# Nanobody mutations against a Jatrophihabitans anti-sigma factor antagonist

The target is an anti-sigma factor antagonist from Jatrophihabitans, possibly a single domain of it.

Target sequence: MTLVQTLARTTSHDAWRAAVALEGELDIANADEVRAVLVDHLDAGRRVLRVDASGVTFADAAALGMLVDAHQRCRERHGTMILVGSSARLRRTIALAGLDTVLLVDTAA

Starting nanobody, numbered sequentially like the target: QVQLQESGGGLVQAGGSLRLSCAASGRTSSLFWIGWFRQAPGKEREFVATVILRKDITVYADFVKGRFTLSRDNAKNMVYLQMNSLKPEDTAVYYCGAQSISGRYDEDKEADYWGQGTQVTVSS

Co-folded model of the target and the binder:
Amino acid sequence: MTLVQTLARTTSHDAWRAAVALEGELDIANADEVRAVLVDHLDAGRRVLRVDASGVTFADAAALGMLVDAHQRCRERHGTMILVGSSARLRRTIALAGLDTVLLVDTAA
Amino acid sequence: QVQLQESGGGLVQAGGSLRLSCAASGRTSSLFWIGWFRQAPGKEREFVATVILRKDITVYADFVKGRFTLSRDNAKNMVYLQMNSLKPEDTAVYYCGAQSISGRYDEDKEADYWGQGTQVTVSS
Repeated sequence: MTLVQTLARTTSHDAWRAAVALEGELDIANADEVRAVLVDHLDAGRRVLRVDASGVTFADAAALGMLVDAHQRCRERHGTMILVGSSARLRRTIALAGLDTVLLVDTAA
Repeated sequence: QVQLQESGGGLVQAGGSLRLSCAASGRTSSLFWIGWFRQAPGKEREFVATVILRKDITVYADFVKGRFTLSRDNAKNMVYLQMNSLKPEDTAVYYCGAQSISGRYDEDKEADYWGQGTQVTVSS
């Protein structure tokens, strides 16, 4: 069975940071898998997660909750998660949910 | 196009303090992060602390445990590492490193630009 879902793919990493690309629709069906990829980097000792959201076409409440949870886990370990490349639609969704003060969002490519 | 010059290293007794400086020159407005790394003899270079410039967020390696503080002076293009409660195991050459906004992260290349390093020696 072929499913259309978000692929969370690590595009690079070293000892203190990782870059992860997200593609597709973020929702309850894939939120746990995406969170696991991000948390695995934190467990490996990485403290800066650059999450490229340029391929994200949709995010629901479960997906936003997952991103907030990942952000909080980064902060607990004295690191940060930066969401880059997000579309205007995704940024609007984040803002309407009141999460633009929680998620560190950077529009730089 | 960016040049980094470290200073402030020296010999200090355990428990003492040093302040390292990194002077950045050239096209510094293109930098994404600037930070400190160190390399002890016979060991791989390891991350110490960095600042993500657009967000002004500082990240520290776990071994720092609040002993080091990274700060900066944007007007002077200076980044500082205040090192307190120094231990002999902090003995290393300390390097300033930086990466541009357009630079590609890559496991074989920790930074786009490196300084020449400054020696810190902590005697017991």

All structures and binding effects described here are predicted by computation, not measured in a laboratory.

## Round 1: serine in place of Lys55, isoleucine in place of Val59, aspartate in place of Glu110

With two mutations in CDR2 and one in CDR3, the variant ranks far lower than the starting design, the first incumbent. Originally, Lys55 hydrogen-bonds to the backbone of target Val105, Val59 rests against target Arg47 and Val48, and the Glu110 backbone bonds to target Arg17. Serine may be too short to replace lysine, but no reliable complex emerges to confirm this.

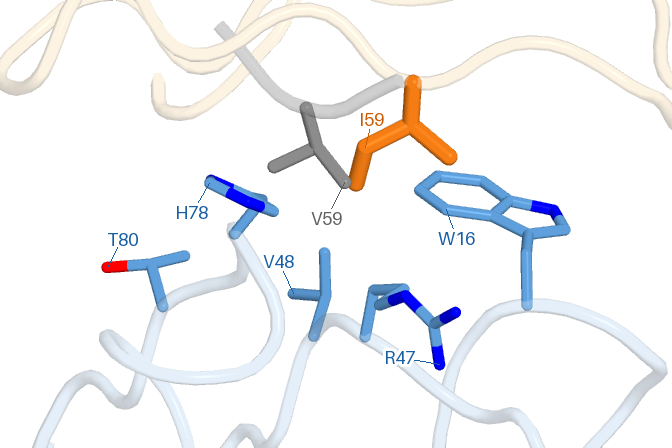
Isoleucine in place of Val59 near target Arg47 and Val48, with the old side chain gray, the new one orange and target residues blue. The close-ups each come from a single predicted structure, whose polar contacts are dashed; the discussion ignores those that don't recur across predictions.

## Round 2: alanine in place of Thr50, leucine in place of Lys55, glutamine in place of Tyr105

These CDR2 and CDR3 mutations leave the ranking about level, and the incumbent stays. Alanine keeps threonine's contact with target Trp16, while leucine trades lysine's hydrogen bond for nonpolar packing on target Ile82. Gln105, like the tyrosine, only grazes the target. Lysine's bond thus appears replaceable.

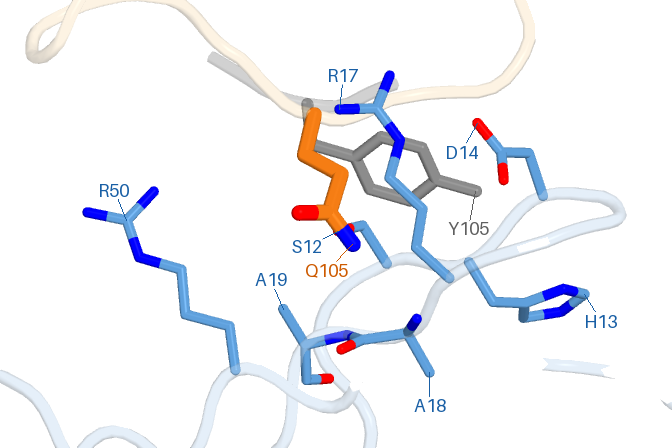
Glutamine in place of Tyr105, with target Ser12, Arg17, Ala19 and Arg50.

## Round 3: lysine in place of Arg54, phenylalanine in place of Val59

This CDR2 pair gives a much poorer predicted binder. Arg54 forms a salt bridge with target Asp106, and lysine keeps the necessary charge. A bulky ring at position 59, beside target Val48, seems the likelier problem, although the variant's placement is too uncertain to tell.

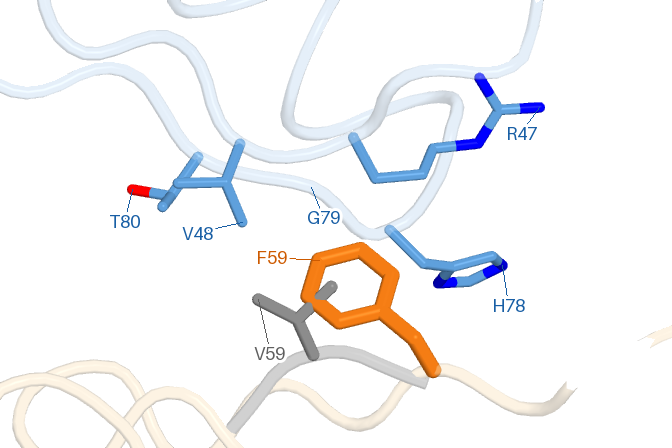
Phenylalanine in place of Val59, with target Arg47, Val48 and Thr80.

## Round 4: tyrosine in place of Phe32, tyrosine in place of Asp112

The two tyrosines, in CDR1 and CDR3, rank far worse. Phe32 only brushes target Ile82, Asp112 has no lasting partner, and the variant cannot be placed reliably. The contacts leave the drop unexplained.

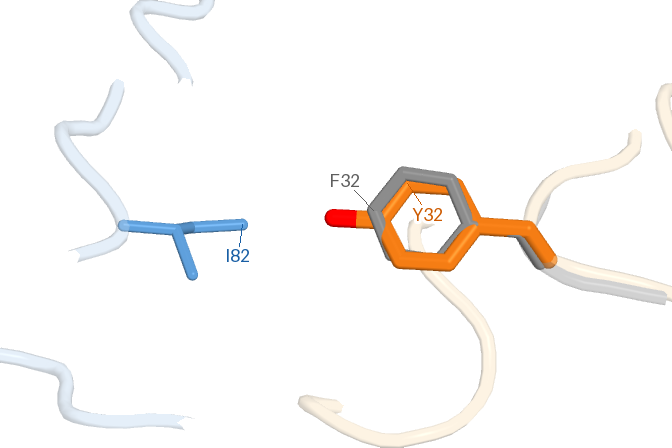
Tyrosine in place of Phe32 near target Ile82, overlaid on the earlier pose.

## Round 5: alanine in place of Tyr105, serine in place of Glu107

Shrinking these CDR3 side chains makes the design rank lower. Tyr105 lies loosely by target Ser12, and Glu107 holds no persistent contact. With no dependable model of the new complex, the cause is unclear.

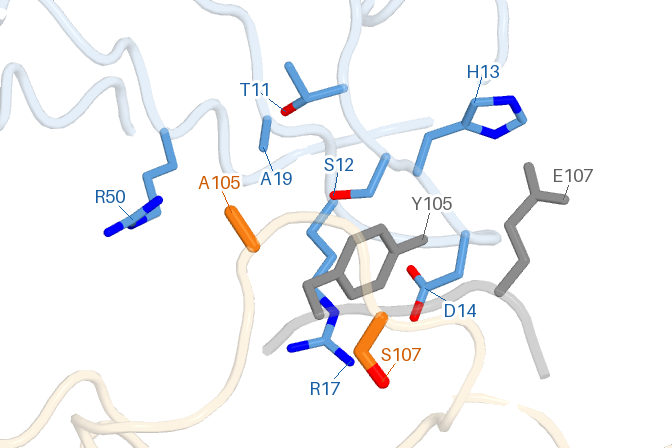
Alanine in place of Tyr105 and serine in place of Glu107, overlaid on the earlier pose near target Ser12 and Arg17.

## Round 6: tyrosine in place of Phe32, glutamate in place of Lys55, phenylalanine in place of Glu107

One mutation in each CDR yields a far better predicted binder, and all three are carried forward. Where glutamate had no partner, Phe107 spreads over target Ser12, His13, Arg17, Ala18 and Ala19. A flat ring suits this largely strand-built surface and plausibly drives the gain, though it is not tested alone. Tyr32 still only skims target Ile82, and Glu55 gives up lysine's hydrogen bond.

Elsewhere, binder Val59 shifts from target Arg47 toward His78 and Thr80, and framework Tyr60 gains a backbone-to-backbone hydrogen bond with target His78.

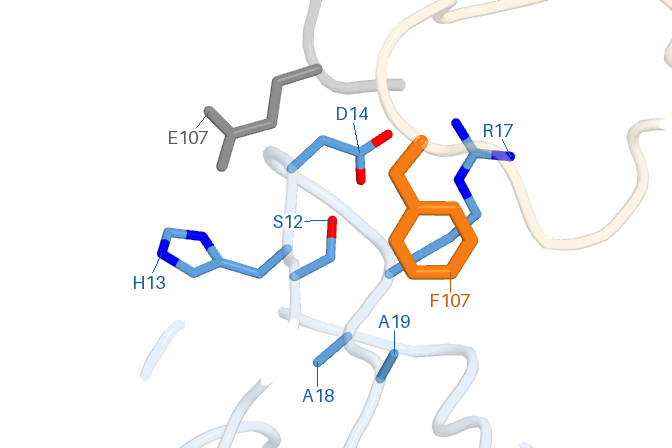
Phenylalanine in place of Glu107 beside target Ser12, His13 and Arg17 to Ala19, with the old binder overlaid on the new pose.

## Round 7: proline in place of Ile101, serine in place of Tyr105

Against the new incumbent, this CDR3 pair ranks far lower. Tyr105 now packs against target Arg50 and Val84 and hydrogen-bonds to Asp106, a span serine is unlikely to cover. Ile101 has no regular partner, but proline could distort the loop. No credible complex is available to separate these explanations.

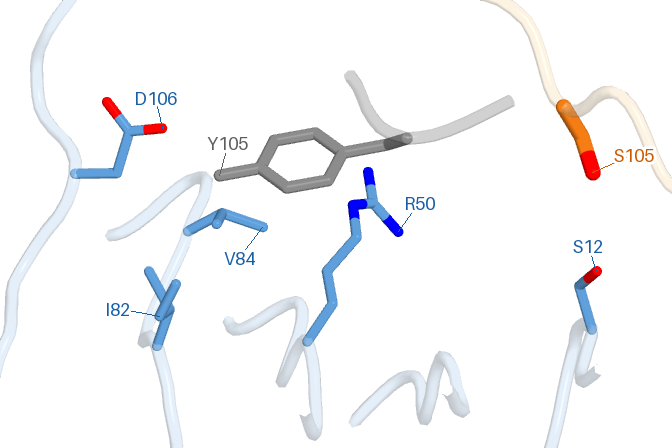
Serine in place of Tyr105, overlaid on the earlier pose near target Arg50, Val84 and Asp106.

## Round 8: valine in place of Ile57, isoleucine in place of Thr58, proline in place of Ser100

The result of these CDR2 and CDR3 mutations is a much poorer predicted binder. In the incumbent, Ile57 meets target Thr80 and Leu104, Thr58 grazes target Arg75 and His78, and Ser100 has no stable contact. The variant's position is unresolved; proline's backbone restriction is one possible cause.

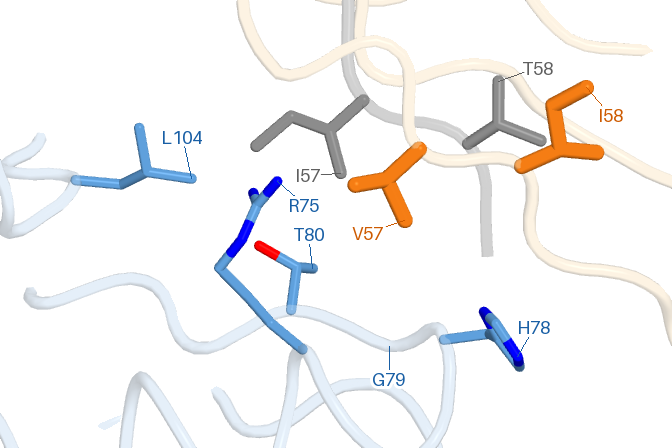
Valine in place of Ile57 and isoleucine in place of Thr58, with target Arg75, His78, Thr80 and Leu104.

## Round 9: valine in place of Ile57, tyrosine in place of Asp112

This CDR2 and CDR3 pairing ranks higher and becomes the incumbent. Valine preserves the packing on target Thr80 and Leu104, while Tyr112 supplies a hydrogen bond to target Arg17 that the shorter aspartate lacked. Binder Tyr32 now packs on and hydrogen-bonds to target Arg50, and Glu55 reaches target Ile82.

These gains apparently outweigh the lost hydrogen bonds from binder Tyr105 to target Asp106 and from binder Lys109's backbone to target Arg17. Both tyrosines of round 4 are now present, which shows how much a mutation depends on its background.

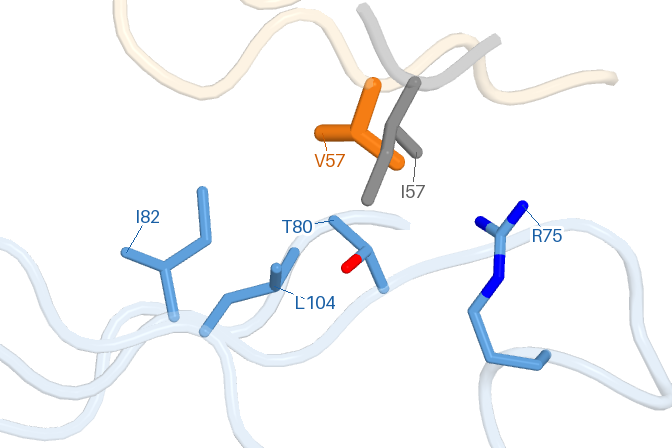
Valine in place of Ile57, with target Thr80, Ile82 and Leu104.

## Round 10: phenylalanine in place of Tyr32, phenylalanine in place of Ile52, aspartate in place of Tyr105

Altering all three CDRs this way ranks far worse. Without the hydroxyl, position 32 loses its hydrogen bond and most of its contact with target Arg50. Phe52 extends from target Val48 to Trp16 and Ile82, and Asp105 exchanges ring packing for a salt bridge with target Arg50. The new contacts apparently fail to compensate, and framework Phe47 and Asp62 lose their respective partners, target Arg47 and Arg77.

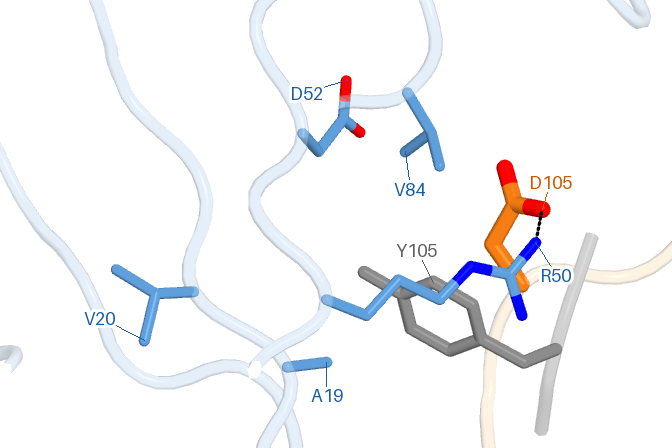
Aspartate in place of Tyr105, with target Arg50, Asp52 and Val84.

## Round 11: leucine in place of Arg104, glycine in place of Glu110

The CDR3 variant ranks about the same and is not kept. Neither original residue holds the target steadily, which may explain the tolerance. Binder Leu104 adds a backbone hydrogen bond to target Arg50 without evident benefit.

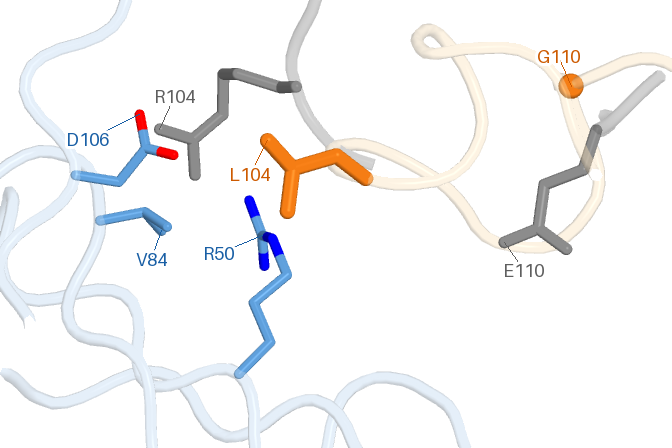
Leucine in place of Arg104 and glycine in place of Glu110 near target Arg50, with the old binder overlaid on the new pose.

## Round 12: tyrosine in place of Arg54, isoleucine in place of Val59, tryptophan in place of Glu110

The design ranks far lower with these CDR2 and CDR3 mutations. Tyr54 touches target Asp106 without a salt bridge, and Trp110 finds target Arg50. Ile59 gains target Arg47 but loses Thr80, while the backbone bond from binder Tyr60 to target His78 disappears, as does Val57's packing on target Leu104. One extra carbon at position 59 may be displacing this edge of the interface.

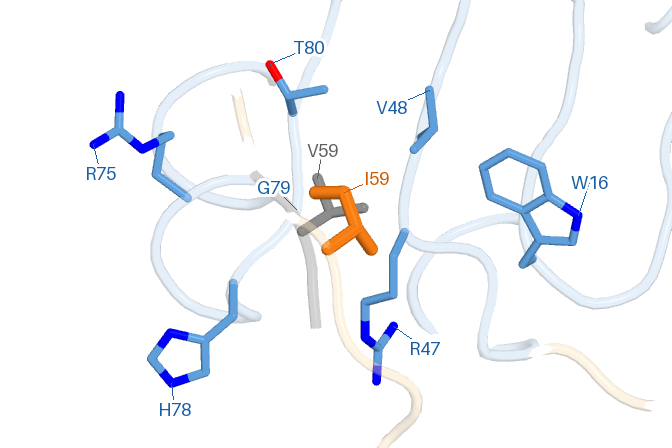
Isoleucine in place of Val59, with target Arg47, Val48, Gly79 and Thr80.

## Round 13: serine in place of Tyr32, threonine in place of Ile52, arginine in place of Val59

This CDR1 and CDR2 variant is a far poorer predicted binder. Serine removes the ring lying on target Arg50, threonine offers less nonpolar surface to target Val48, and arginine brings a long, charged chain to valine's site. Any could contribute, as no trustworthy complex is obtained.

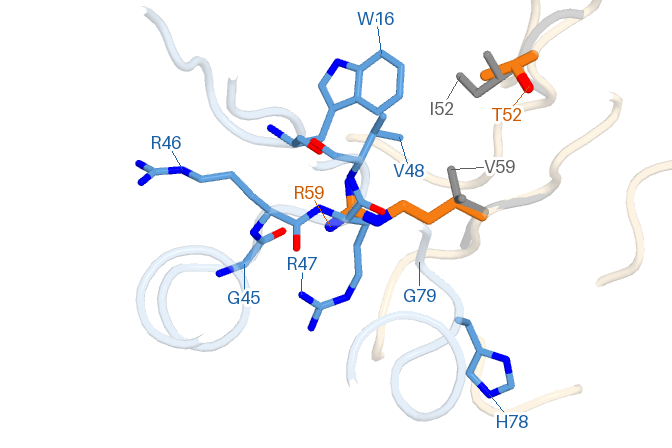
Arginine in place of Val59 and threonine in place of Ile52, overlaid on the earlier pose near target Trp16, Arg47 and Val48.

## Round 14: phenylalanine in place of Tyr32, glutamate in place of Phe107

Restoring these starting residues in CDR1 and CDR3 ranks far worse. The hydroxyl that bonds to target Arg50 goes, along with the ring covering target Ala18 and its neighbors. Their joint loss plausibly explains why the variant finds no settled position.

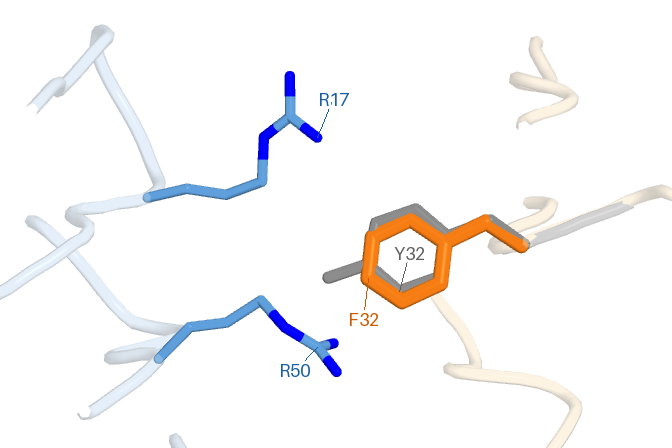
Phenylalanine in place of Tyr32, overlaid on the earlier pose near target Arg17 and Arg50.

## Round 15: aspartate in place of Trp33, leucine in place of Val59, glutamate in place of Phe107

A much lower ranking follows these mutations, one per CDR. Acids replace the rings packed on target Trp16 and around Ala18, and leucine enlarges the side chain beside target Gly79. Lost nonpolar packing is a reasonable inference, though the binding geometry is uncertain.

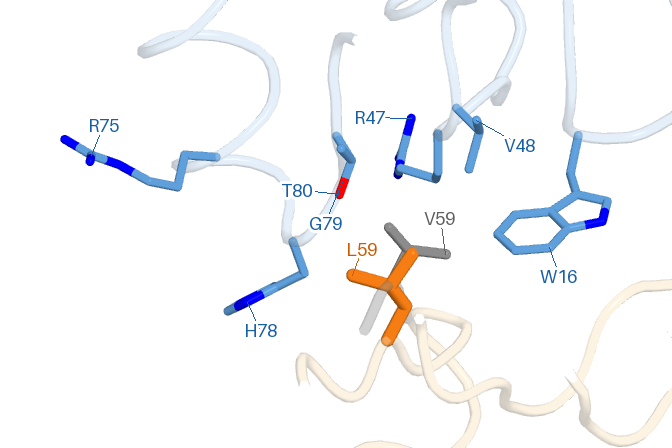
Leucine in place of Val59, with target Val48, Gly79 and Thr80.

## Round 16: tryptophan in place of Arg54, glutamine in place of Thr58, tryptophan in place of Gln99

These larger CDR2 and CDR3 residues rank far worse, with no convincing complex. Tryptophan cannot reproduce Arg54's salt bridge to target Asp106, and may be too bulky where Gln99 hydrogen-bonds to target Arg17. Thr58 has little contact to lose.

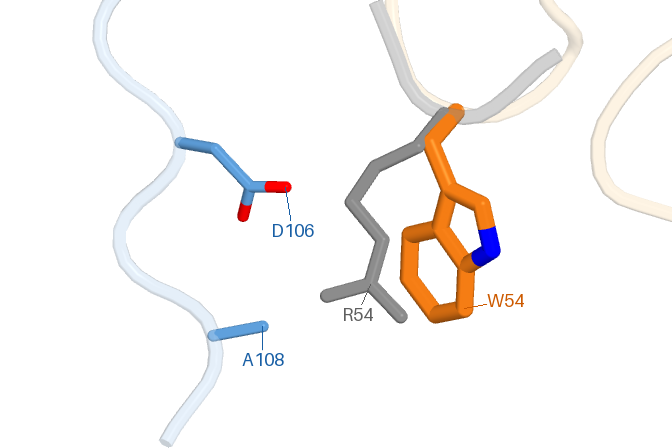
Tryptophan in place of Arg54, overlaid on the earlier pose near target Asp106 and Ala108.

## Round 17: tyrosine in place of Arg54, leucine in place of Tyr112

Together, the CDR2 and CDR3 mutations make a much poorer predicted binder. They remove the charge that pairs with target Asp106 and the hydroxyl that can bond to target Arg17. The variant has no well-defined placement, so neither can be singled out.

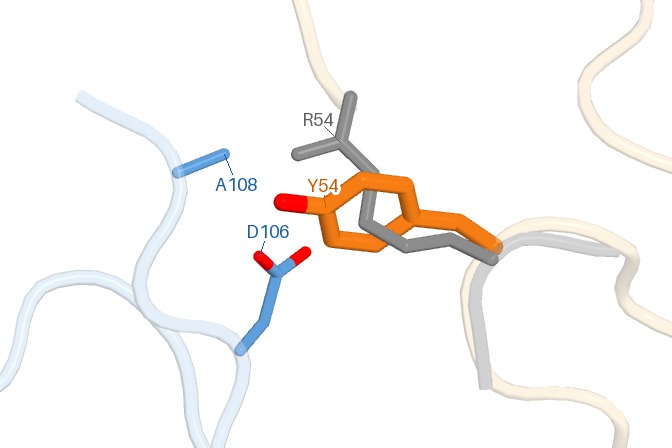
Tyrosine in place of Arg54, overlaid on the earlier pose near target Asp106 and Ala108.

## Round 18: aspartate in place of Tyr32, tyrosine in place of Trp33, methionine in place of Phe107

This CDR1 and CDR3 combination ranks lower. Asp32 fails to engage target Arg50, although Tyr33 takes up a hydrogen bond to it and still packs on target Trp16. Met107 keeps target Ser12, His13 and Arg17 but misses Ala18 and Ala19, suggesting that a flexible chain covers this patch less well than a ring.

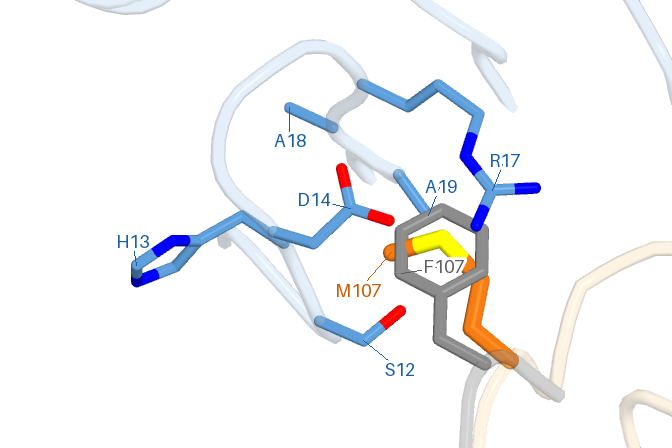
Methionine in place of Phe107, with target Ser12, His13 and Arg17 to Ala19.

## Round 19: glutamate in place of Tyr32, tyrosine in place of Arg54

The ranking is essentially unchanged by this CDR1 and CDR2 pair, so the incumbent stands. Glutamate, longer than aspartate, forms a salt bridge with target Arg50, although binder Tyr105 loses its packing there and binder Arg104 brings a like charge close. Tyr54 swaps arginine's salt bridge for packing on target Asp106 and Ala108. That bridge appears dispensable here, which points suspicion at the other mutations in rounds 12 and 17.

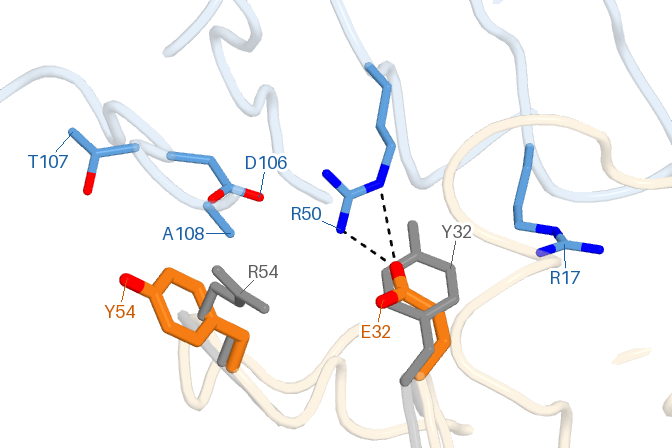
Glutamate in place of Tyr32 and tyrosine in place of Arg54, with target Arg50, Asp106 and Ala108.

## The final design

The round 9 design is the best overall and ranks far higher than the start, with a confidently predicted interface. It carries Tyr32, Glu55 and Phe107 from round 6, plus Val57 and Tyr112.

Final sequence: QVQLQESGGGLVQAGGSLRLSCAASGRTSSLYWIGWFRQAPGKEREFVATVILREDVTVYADFVKGRFTLSRDNAKNMVYLQMNSLKPEDTAVYYCGAQSISGRYDFDKEAYYWGQGTQVTVSS

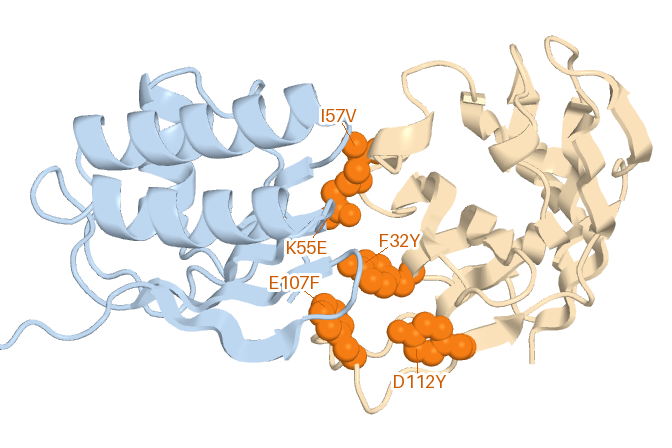
The final complex, with the target pale blue, the binder pale orange and the mutated side chains as orange spheres.

## What the target wants from a binder

The predictions favor enclosing target Trp16 with binder Trp33, Phe37, Phe47 and Thr50, and laying an aromatic ring at position 107 across target Ser12, His13 and Arg17 to Ala19. Target Arg17 takes hydrogen bonds from binder Gln99 and Tyr112. Target Arg50 suits Tyr105 packing and a polar partner with sufficient reach at position 32, either tyrosine or possibly glutamate.

Compact nonpolar residues at binder positions 52, 57 and 59 cover target Val48, Thr80 and Leu104, beside Tyr60's backbone bond to target His78. Binder Asp62 pairs with target Arg47 and Arg77. Positions 54, 55, 104 and 110 appear more adaptable.

The predictions disfavor enlarging Val59, putting proline at 100 or 101, and replacing the rings at 33, 105 or 107 with small or acidic residues. Because every round combines mutations, these preferences remain inferences about individual positions.